User: The target is a BolA-like protein from Gammaproteobacteria.

Target sequence: MSPEKIREMIQSVIEDAQVKMTGEDCNFAIEVISASFEGKSPLQRHRMVNDIFKDEFASGALHALSIKTKLPE

Starting antibody Fv: VH: EVQLVQSGAEVKKPGASVKVSCKASGYTFTRYLMHWVRQAPGQGLEWIGGIFPDSGETYYRRKFQGRVTMTADTSTSTVYMELSSLRSEDTAVYYCARLRTGVGDSSDALDYWGQGTLVTVSS VL: DVQVTQSPSSLSASVGDRVTITCRSSQSLLDDYGNNDLSWYLHKPGKAPQLLIYDASTRASGVPDRFSGSGSGTDFTLTISSLQPEDFATYYCLQNYGDPFTFGQGTKVEIK

In silico complex, binder last:
Amino acid sequence: MSPEKIREMIQSVIEDAQVKMTGEDCNFAIEVISASFEGKSPLQRHRMVNDIFKDEFASGALHALSIKTKLPE
Amino acid sequence: EVQLVQSGAEVKKPGASVKVSCKASGYTFTRYLMHWVRQAPGQGLEWIGGIFPDSGETYYRRKFQGRVTMTADTSTSTVYMELSSLRSEDTAVYYCARLRTGVGDSSDALDYWGQGTLVTVSS
Amino acid sequence: DVQVTQSPSSLSASVGDRVTITCRSSQSLLDDYGNNDLSWYLHKPGKAPQLLIYDASTRASGVPDRFSGSGSGTDFTLTISSLQPEDFATYYCLQNYGDPFTFGQGTKVEIK
């Protein structure tokens, strides 16, 4: 699982997303910034991002993903 | 084997704070969210809130906002819940419970629970 | 907030009886993935709660076959097909569709 693929998958669902990431292989830490998070709880925001990778977690293509969500400044 | 081991019982006076720990083992700590649930004597289960162990981000039931703080220490695989400004109605058994769905699972449920920590608030 | 209400509040039954507990939600718990976000727990005095059923009807690992869950949308049922002595407990439903998560008020099952 590459950083480029992760960014592409997020942006295909959350089109305005800015994605900052660290890590490699199947273990990544990301910060996702999007206006789409407006009015959503931290748990709802997490689910919006996490659920994009449901199949990749199930297959093991993605082992760990630390997710932080923010609204644009 | 998944295990959640909580700190021991506490006796506190009104107005004090209590901090309960929950040490996790047997799974990848940062992969699952941790929730806290309490049961006061003669009452049902009450959900308090949860924490994302990796990022430290928290979400609390509104009635506890301002009085509850949850933290996580990934180096020890331990979550903490602190409740301040204690009242007699905060007397309860406090449980940590792992949310079955965290990072990488689509189904939510509290699948593993700690043994519980009795907090007694009395003057 | 999403509310869930259990019925009955308590019941008495004999070993071998079929027991049915209902949980009704103030709104549909059917999520965008086709799952009903409702789980069932067993709680005995002095012990931690135990997950029985998640996604309304999926039995958790190690839970005996006599426990089953059904329902969709707003109305859900936990069934114990043949009550055993160890099934004396209080049963809770939990909705995990909305934030905050909310428990039903509980159903105490007493064995005659």
């Amino acid at each position: 699982m590459s950083p480029e693929k992760i960014r592409e998958m997020i942006q295909s669902v959350i089109e305005d997303a800015q994605v900052k990431m660290t890590g490699e292989d199947c273990n990544f830490a990301i910060e996702v910034i999007s206006a789409s998070f407006e009015g959503k709880s931290p748990l709802q925001r997490h689910r919006m991002v996490n659920d994009i990778f449901k199949d990749e977690f199930a297959s093991g293509a993605l082992h760990a993903l630390s997710i932080k969500t923010k609204l644009p400044e | 084997e998944v295990q959640l081991v909580q700190s021991g019982a506490e006796v506190k006076k009104p107005g004090a704070s209590v901090k309960v720990s929950c040490k996790a083992s047997g799974y990848t700590f940062t992969r699952y969210l941790m929730h806290w649930v309490r049961q006061a004597p003669g009452q049902g289960l009450e959900w308090i809130g949860g924490i994302f162990p990796d990022s430290g981000e928290t979400y609390y039931r509104r009635k506890f906002q301002g009085r509850v703080t949850m933290t996580a220490d990934t180096s020890t695989s331990t979550v903490y819940m602190e409740l301040s400004s204690l009242r007699s109605e905060d007397t309860a058994v406090y449980y940590c419970a792992r949310l079955r769905t965290g990072v990488g699972d689509s189904s939510d449920a509290l699948d593993y629970w700690g043994q519980g920590t009795l907090v007694t608030v009395s003057s | 907030d999403v509310q869930v209400t259990q019925s009955p509040s308590s019941l008495s039954a004999s070993v071998g009886d079929r027991v049915t507990i209902t949980c009704r939600s103030s709104q549909s718990l059917l999520d965008d993935y086709g799952n009903n976000d409702l789980s069932w727990y067993l709680h005995k005095p002095g012990k931690a709660p135990q997950l029985l059923i998640y996604d309304a009807s999926t039995r958790a690992s190690g839970v005996p076959d006599r426990f089953s869950g059904s329902g969709s949308g707003t109305d859900f049922t936990l069934t114990i097909s043949s009550l055993q002595p160890e099934d004396f407990a209080t049963y809770y439903c939990l909705q995990n569709y909305g934030d905050p998560f909310t428990f039903g008020q509980g159903t105490k099952v007493e064995i005659k």

Advisor: Every structure and binding effect described here is computed by a prediction model, not measured in a laboratory.

User: Number each chain sequentially, with H: for heavy, L: for light and no prefix for the target. Consider H:G104->I in CDR-H3, where glycine grazes F57. Does it raise, lower or preserve binding?

Advisor: It is predicted to preserve it. Isoleucine only brushes F57 and H63, probably too lightly to matter. The starting design remains the parent.

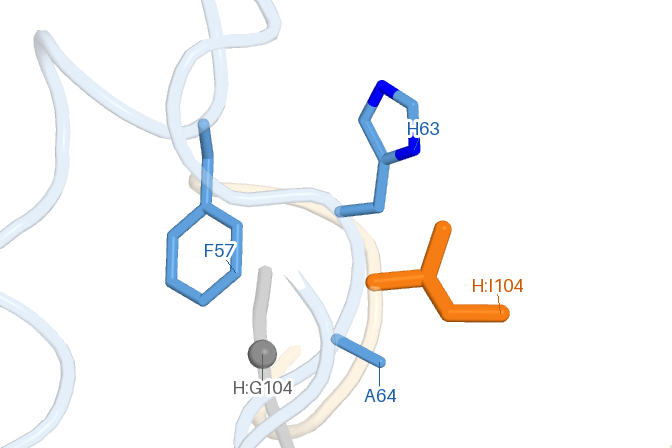
H:G104->I near F57, H63 and A64, with old side chains gray, new ones orange and target residues blue. Each close-up shows one of several predicted models, with close polar atoms joined by dashes; the text counts only contacts that most of the models share.

User: In CDR-H3, the H:G102 backbone hydrogen-bonds to N50, while L:Y33 in CDR-L1 rests against D51. Could H:G102->S with L:Y33->H weaken the interaction?

Advisor: Unlikely; predicted binding stays similar, and the parent is kept. The serine backbone bonds to H46 instead, and histidine stays against D51, adding a hydrogen bond. These arrangements seem roughly equivalent.

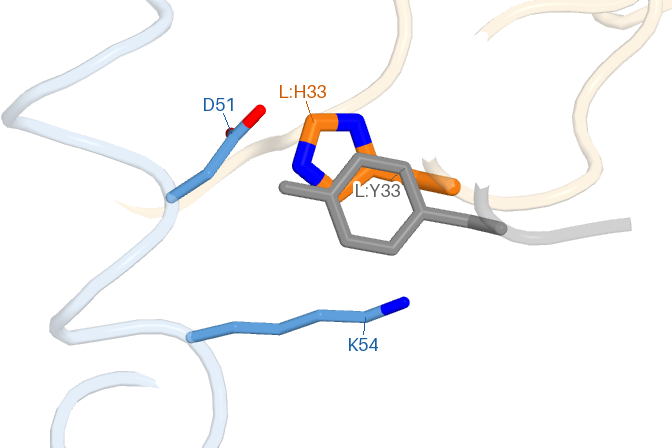
L:Y33->H beside D51 and K54.

User: In CDR-H2, H:F52 lies against P42 and H46, and H:D54 hydrogen-bonds to S66. Assume H:F52->D and H:D54->N are introduced. Is binding predicted to drop?

Advisor: Yes, it is predicted to drop, and no reliable pose emerges. Putting a charge where a ring covers proline and histidine may be costly, though neither change is isolated.

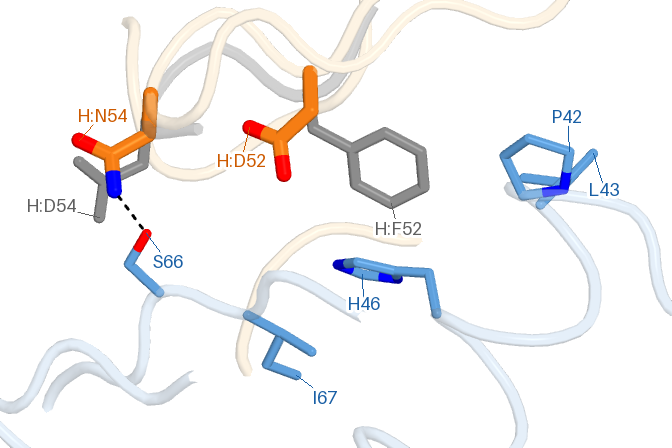
H:F52->D and H:D54->N with P42, L43, H46, S66 and I67.

User: In CDR-L3, L:Y97 grazes R47 and L:D99 hydrogen-bonds to S41. Describe the binding consequence of L:Y97->F with L:D99->P.

Advisor: A large predicted decline. The antibody cannot be placed with confidence. Proline cannot reproduce the aspartate's side-chain bond and may distort the loop, but the missing tyrosine hydroxyl could also matter.

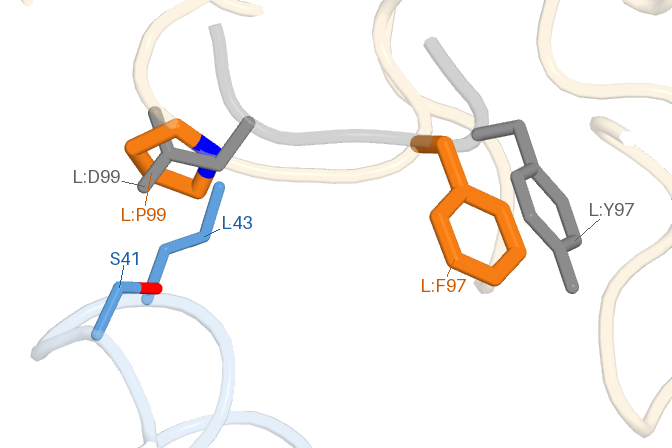
L:D99->P and L:Y97->F with S41 and L43.

User: Consider L:D31->G with L:Y97->L. The CDR-L1 aspartate has no stable target contact, and the tyrosine just reaches R47. Does the pair raise, lower or preserve binding?

Advisor: It raises predicted binding, and this variant becomes the parent. Glycine makes no lasting contact and leucine only skims R47, so these contacts do not explain the gain.

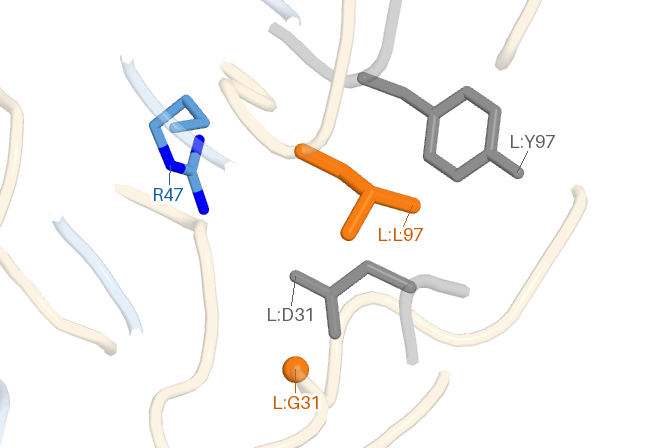
L:Y97->L and L:D31->G with R47.

User: Could L:D99->F alone, replacing the hydrogen-bond partner of S41, weaken the interaction?

Advisor: Yes, it is expected to weaken it greatly, leaving no dependable pose. A bulky ring cannot replace the bond to the serine, which suggests that this spot needs a polar partner.

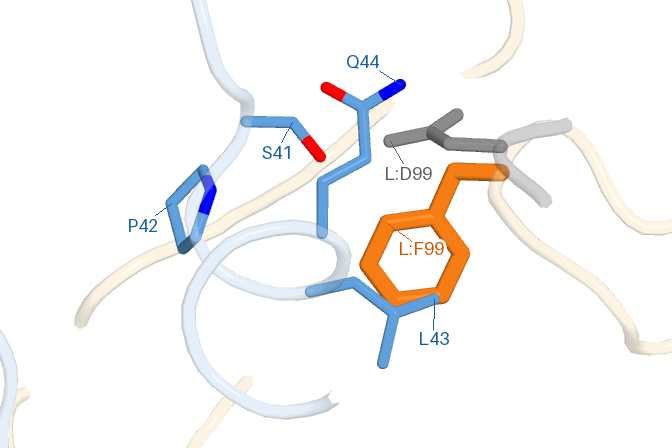
L:D99->F overlaid near S41, P42, L43 and Q44.

User: H:E57 in CDR-H2 touches P42 and forms a salt bridge with R45; L:N35 in CDR-L1 leans on K54. Assume H:E57->W and L:N35->Q are introduced. Is binding predicted to drop?

Advisor: Yes, the predicted drop is steep, and the binding geometry is uncertain. Trading the salt bridge for a large neutral ring is a plausible cause, although the longer glutamine may contribute.

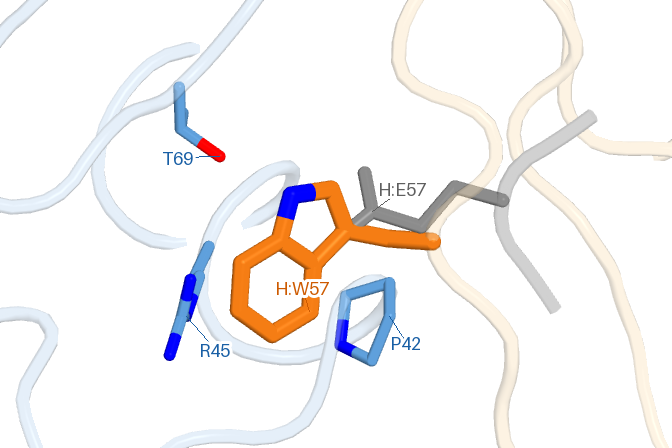
H:E57->W near P42, R45 and T69.

User: L:L97 in CDR-L3 only skims R47. Describe the predicted binding consequence of L:L97->A.

Advisor: None. Alanine also skims R47, and the H:G102 backbone picks up a bond to N50 that this parent lacks. Leucine's bulk appears dispensable, but the parent keeps it.

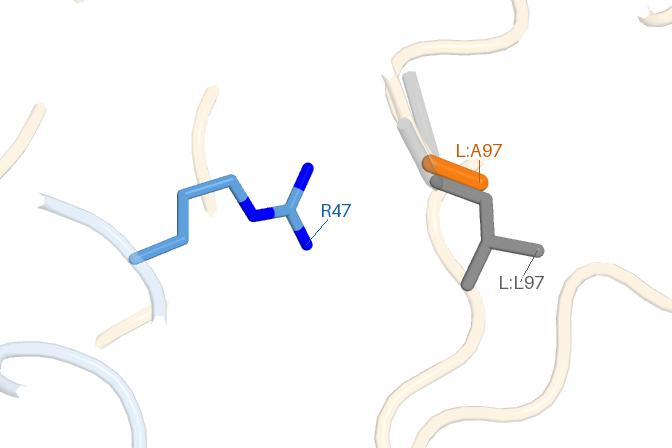
L:L97->A beside R47.

User: Consider H:T101->K in CDR-H3, where threonine hydrogen-bonds to H46. Does it raise, lower or preserve binding?

Advisor: It lowers predicted binding. Lysine lies against H46 without the hydrogen bond, suggesting that a short hydroxyl-bearing side chain fits this histidine better than a long, charged one.

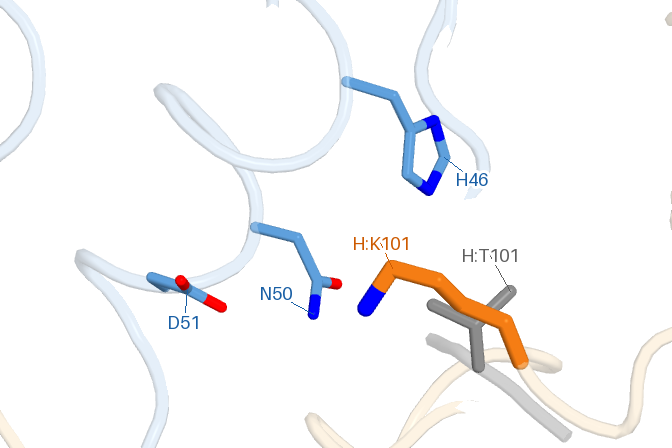
H:T101->K with H46, N50 and D51.

User: H:S106 in CDR-H3 contacts F57, and L:Y33 now spans D51, I52 and K54. Could H:S106->D with L:Y33->L weaken the interaction?

Advisor: Yes, modelled binding weakens, with no trustworthy placement. Leucine may cover the helix less well than tyrosine, or aspartate may sit poorly by the nonpolar F57.

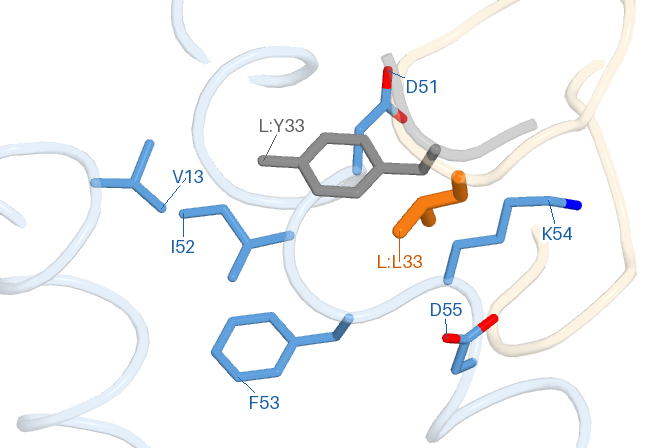
L:Y33->L overlaid near V13, D51, I52 and K54.

User: H:D108 in CDR-H3 forms a salt bridge with R47. Assume H:D108->I is introduced. Is binding predicted to drop?

Advisor: No, it is predicted to rise, and the change joins the parent. Isoleucine nestles against R47, and the H:G102 backbone regains its bond to N50. Arginine also offers nonpolar surface, and covering it may cost less than stripping water from an aspartate.

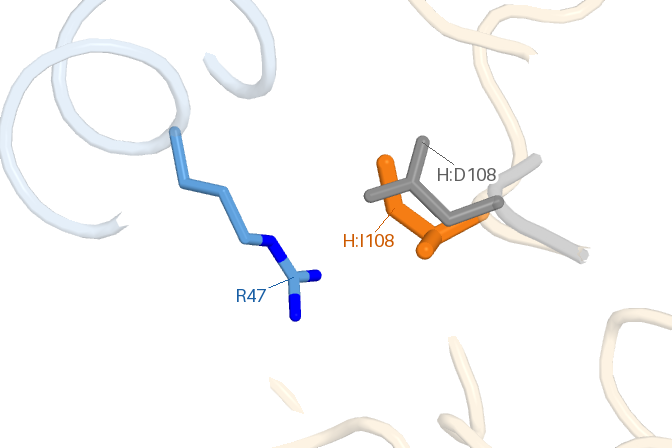
H:D108->I beside R47.

User: H:E57 still engages P42 and R45, and the H:G102 backbone bonds to N50 and the L65 backbone. Briefly describe the binding consequence of H:E57->F with H:G102->F.

Advisor: A sharp computed decline, without a credible pose. Phenylalanine cannot pair with the charge of R45, and a ring replacing glycine may obstruct the close backbone approach. Either could be responsible.

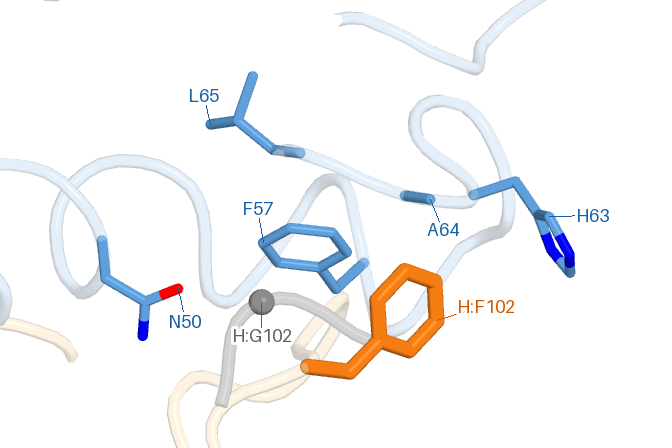
H:G102->F overlaid near N50, F57, H63, A64 and L65.

User: Consider H:F52->L with H:S106->P. The phenylalanine covers P42, L43 and H46, and the serine meets F57. Does the pair raise, lower or preserve binding?

Advisor: It is predicted to lower it. Leucine keeps only P42, while proline sits against D51 and K54, its backbone bonding to R47. H:R31 gains contact with A64 and H:L33 with H46, but H:G102 loses L65 and L:N35 loses K54. The interface seems to shift into a poorer fit.

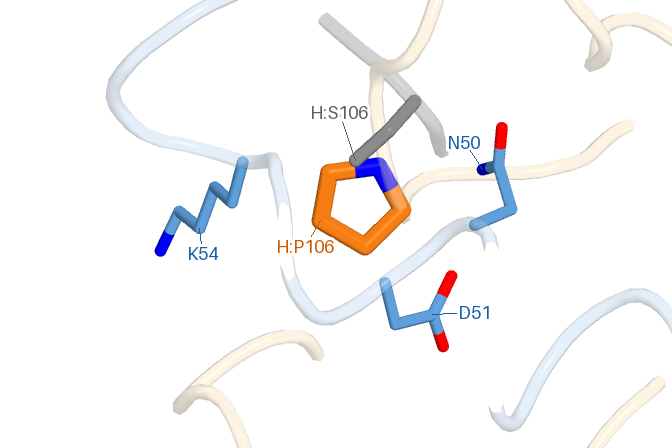
H:S106->P near N50, D51 and K54.

User: Neither H:S107 in CDR-H3 nor L:G98 in CDR-L3 touches the target consistently. Could H:S107->T with L:G98->T weaken the interaction?

Advisor: Unlikely; the pair is predicted to strengthen it, and both changes enter the parent. L:T98 hydrogen-bonds to Q44, the L:L97 backbone bonds to R47, and L:D99 gains contact with L43. H:T107 still has no regular partner, so CDR-L3 may explain the gain, but neither change is tested alone.

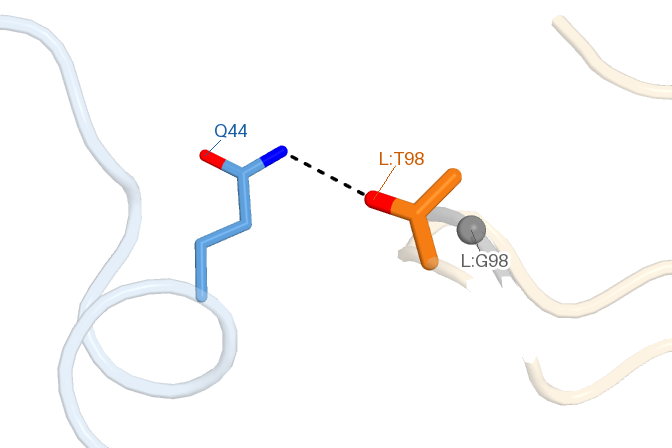
L:G98->T beside Q44.

User: H:G102 still bonds to N50 and L65, and H:S106 touches F57. Assume H:G102->V and H:S106->V are introduced. Is binding predicted to drop?

Advisor: Yes, predicted binding falls. H:V102 meets H46, H:V106 meets D51 and K54, and the backbones of H:V106 and H:D105 bond to R47 and N50, respectively. However, H:T101 lets go of H46 and H:G104 loses its backbone bond with H63. Branched side chains may push the loop out of register.

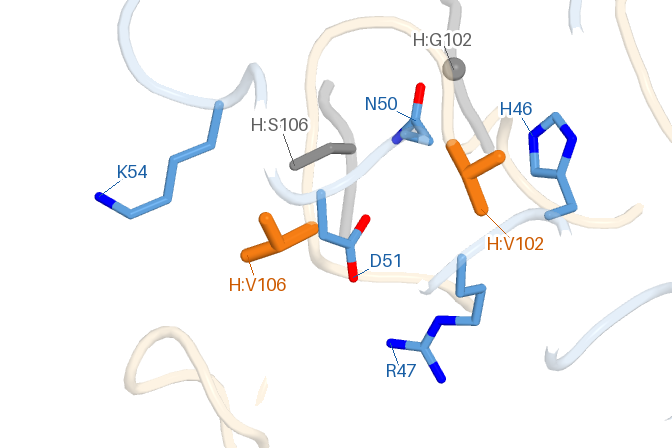
H:G102->V and H:S106->V with H46, R47, N50, D51 and K54.

User: H:H35 in CDR-H1 has no persistent target contact, and H:V103 in CDR-H3 brushes F57, H63 and A64. Sum up the binding consequence of H:H35->L with H:V103->Q.

Advisor: A large predicted decline. Leucine likewise lacks a stable contact and glutamine brushes F57 and H63, yet the bonds from H:T101 to H46 and L:T98 to Q44 disappear. The effect may be indirect, through altered support for the loops.

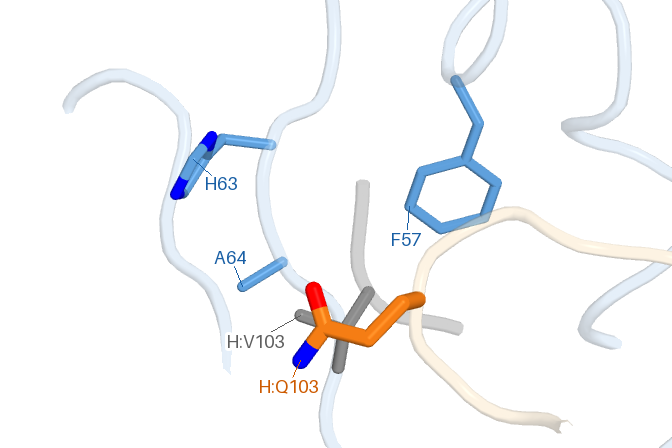
H:V103->Q near F57, H63 and A64.

User: Consider L:N35->L, where asparagine rests on K54. Does it raise, lower or preserve binding?

Advisor: It preserves modelled binding, and the parent is unchanged. Leucine rests on K54 too, so this contact apparently needs no amide.

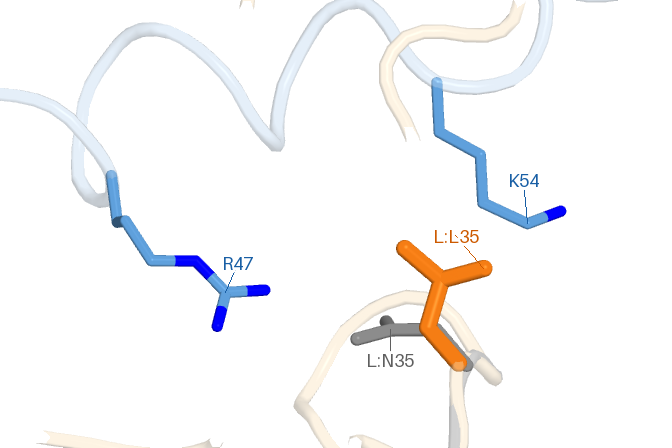
L:N35->L with R47 and K54.

User: L:D99 bonds to S41 and touches L43. Could L:D99->I weaken the interaction?

Advisor: Yes, it is predicted to weaken it severely. Isoleucine keeps L43 but loses S41. Although H:S106 gains K54, H:T101 loses H46 and H:G102 loses its N50 bond. Together with the proline and phenylalanine variants, this suggests that aspartate helps anchor the whole pose.

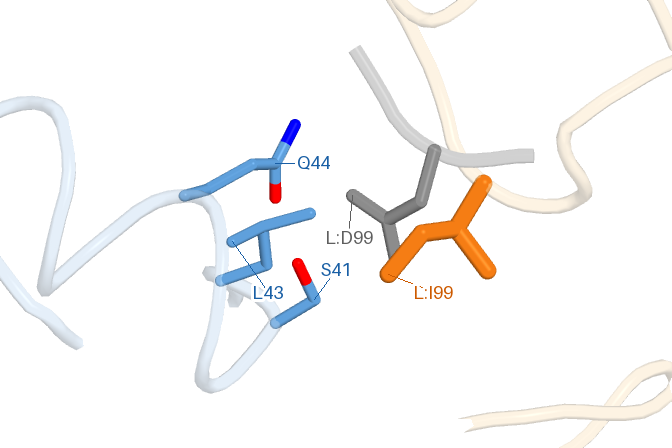
L:D99->I with S41, L43 and Q44.

User: Which design is best overall?

Advisor: The parent carrying L:D31->G, L:Y97->L, L:G98->T, H:S107->T and H:D108->I. It is predicted to bind far better than the start, with a confidently modelled interface.

Final sequence: VH: EVQLVQSGAEVKKPGASVKVSCKASGYTFTRYLMHWVRQAPGQGLEWIGGIFPDSGETYYRRKFQGRVTMTADTSTSTVYMELSSLRSEDTAVYYCARLRTGVGDSTIALDYWGQGTLVTVSS VL: DVQVTQSPSSLSASVGDRVTITCRSSQSLLGDYGNNDLSWYLHKPGKAPQLLIYDASTRASGVPDRFSGSGSGTDFTLTISSLQPEDFATYYCLQNLTDPFTFGQGTKVEIK

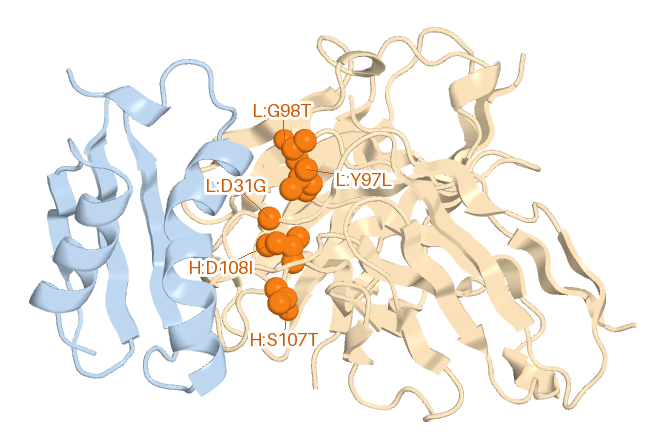
The final complex, with the target pale blue, the binder pale orange and changed side chains as orange spheres.

User: What does this target want from a binder?

Advisor: The predictions favor aromatic cover around P42, L43 and H46, supplied by H:F52, H:Y59 and L:F101, with L:Y33 farther along the helix at D51, I52 and K54. They favor well-placed polar partners: L:D99 for S41, L:T98 for Q44, H:E57 for R45, and H:T101 for H46 and N50. R47 suits nonpolar contact from H:I108, while L:D37 provides a salt bridge and the L:N96 and L:L97 backbones add hydrogen bonds. In CDR-H3, H:G102 and H:G104 pair backbone to backbone with L65 and H63, and a small residue seems preferable at H:G102.

They disfavor hydrophobic replacements for L:D99 and lysine at H:T101. On the weaker evidence of paired changes, they also argue against removing the rings of H:F52 or L:Y33, putting aromatics at H:E57, or changing H:H35 and H:V103 together.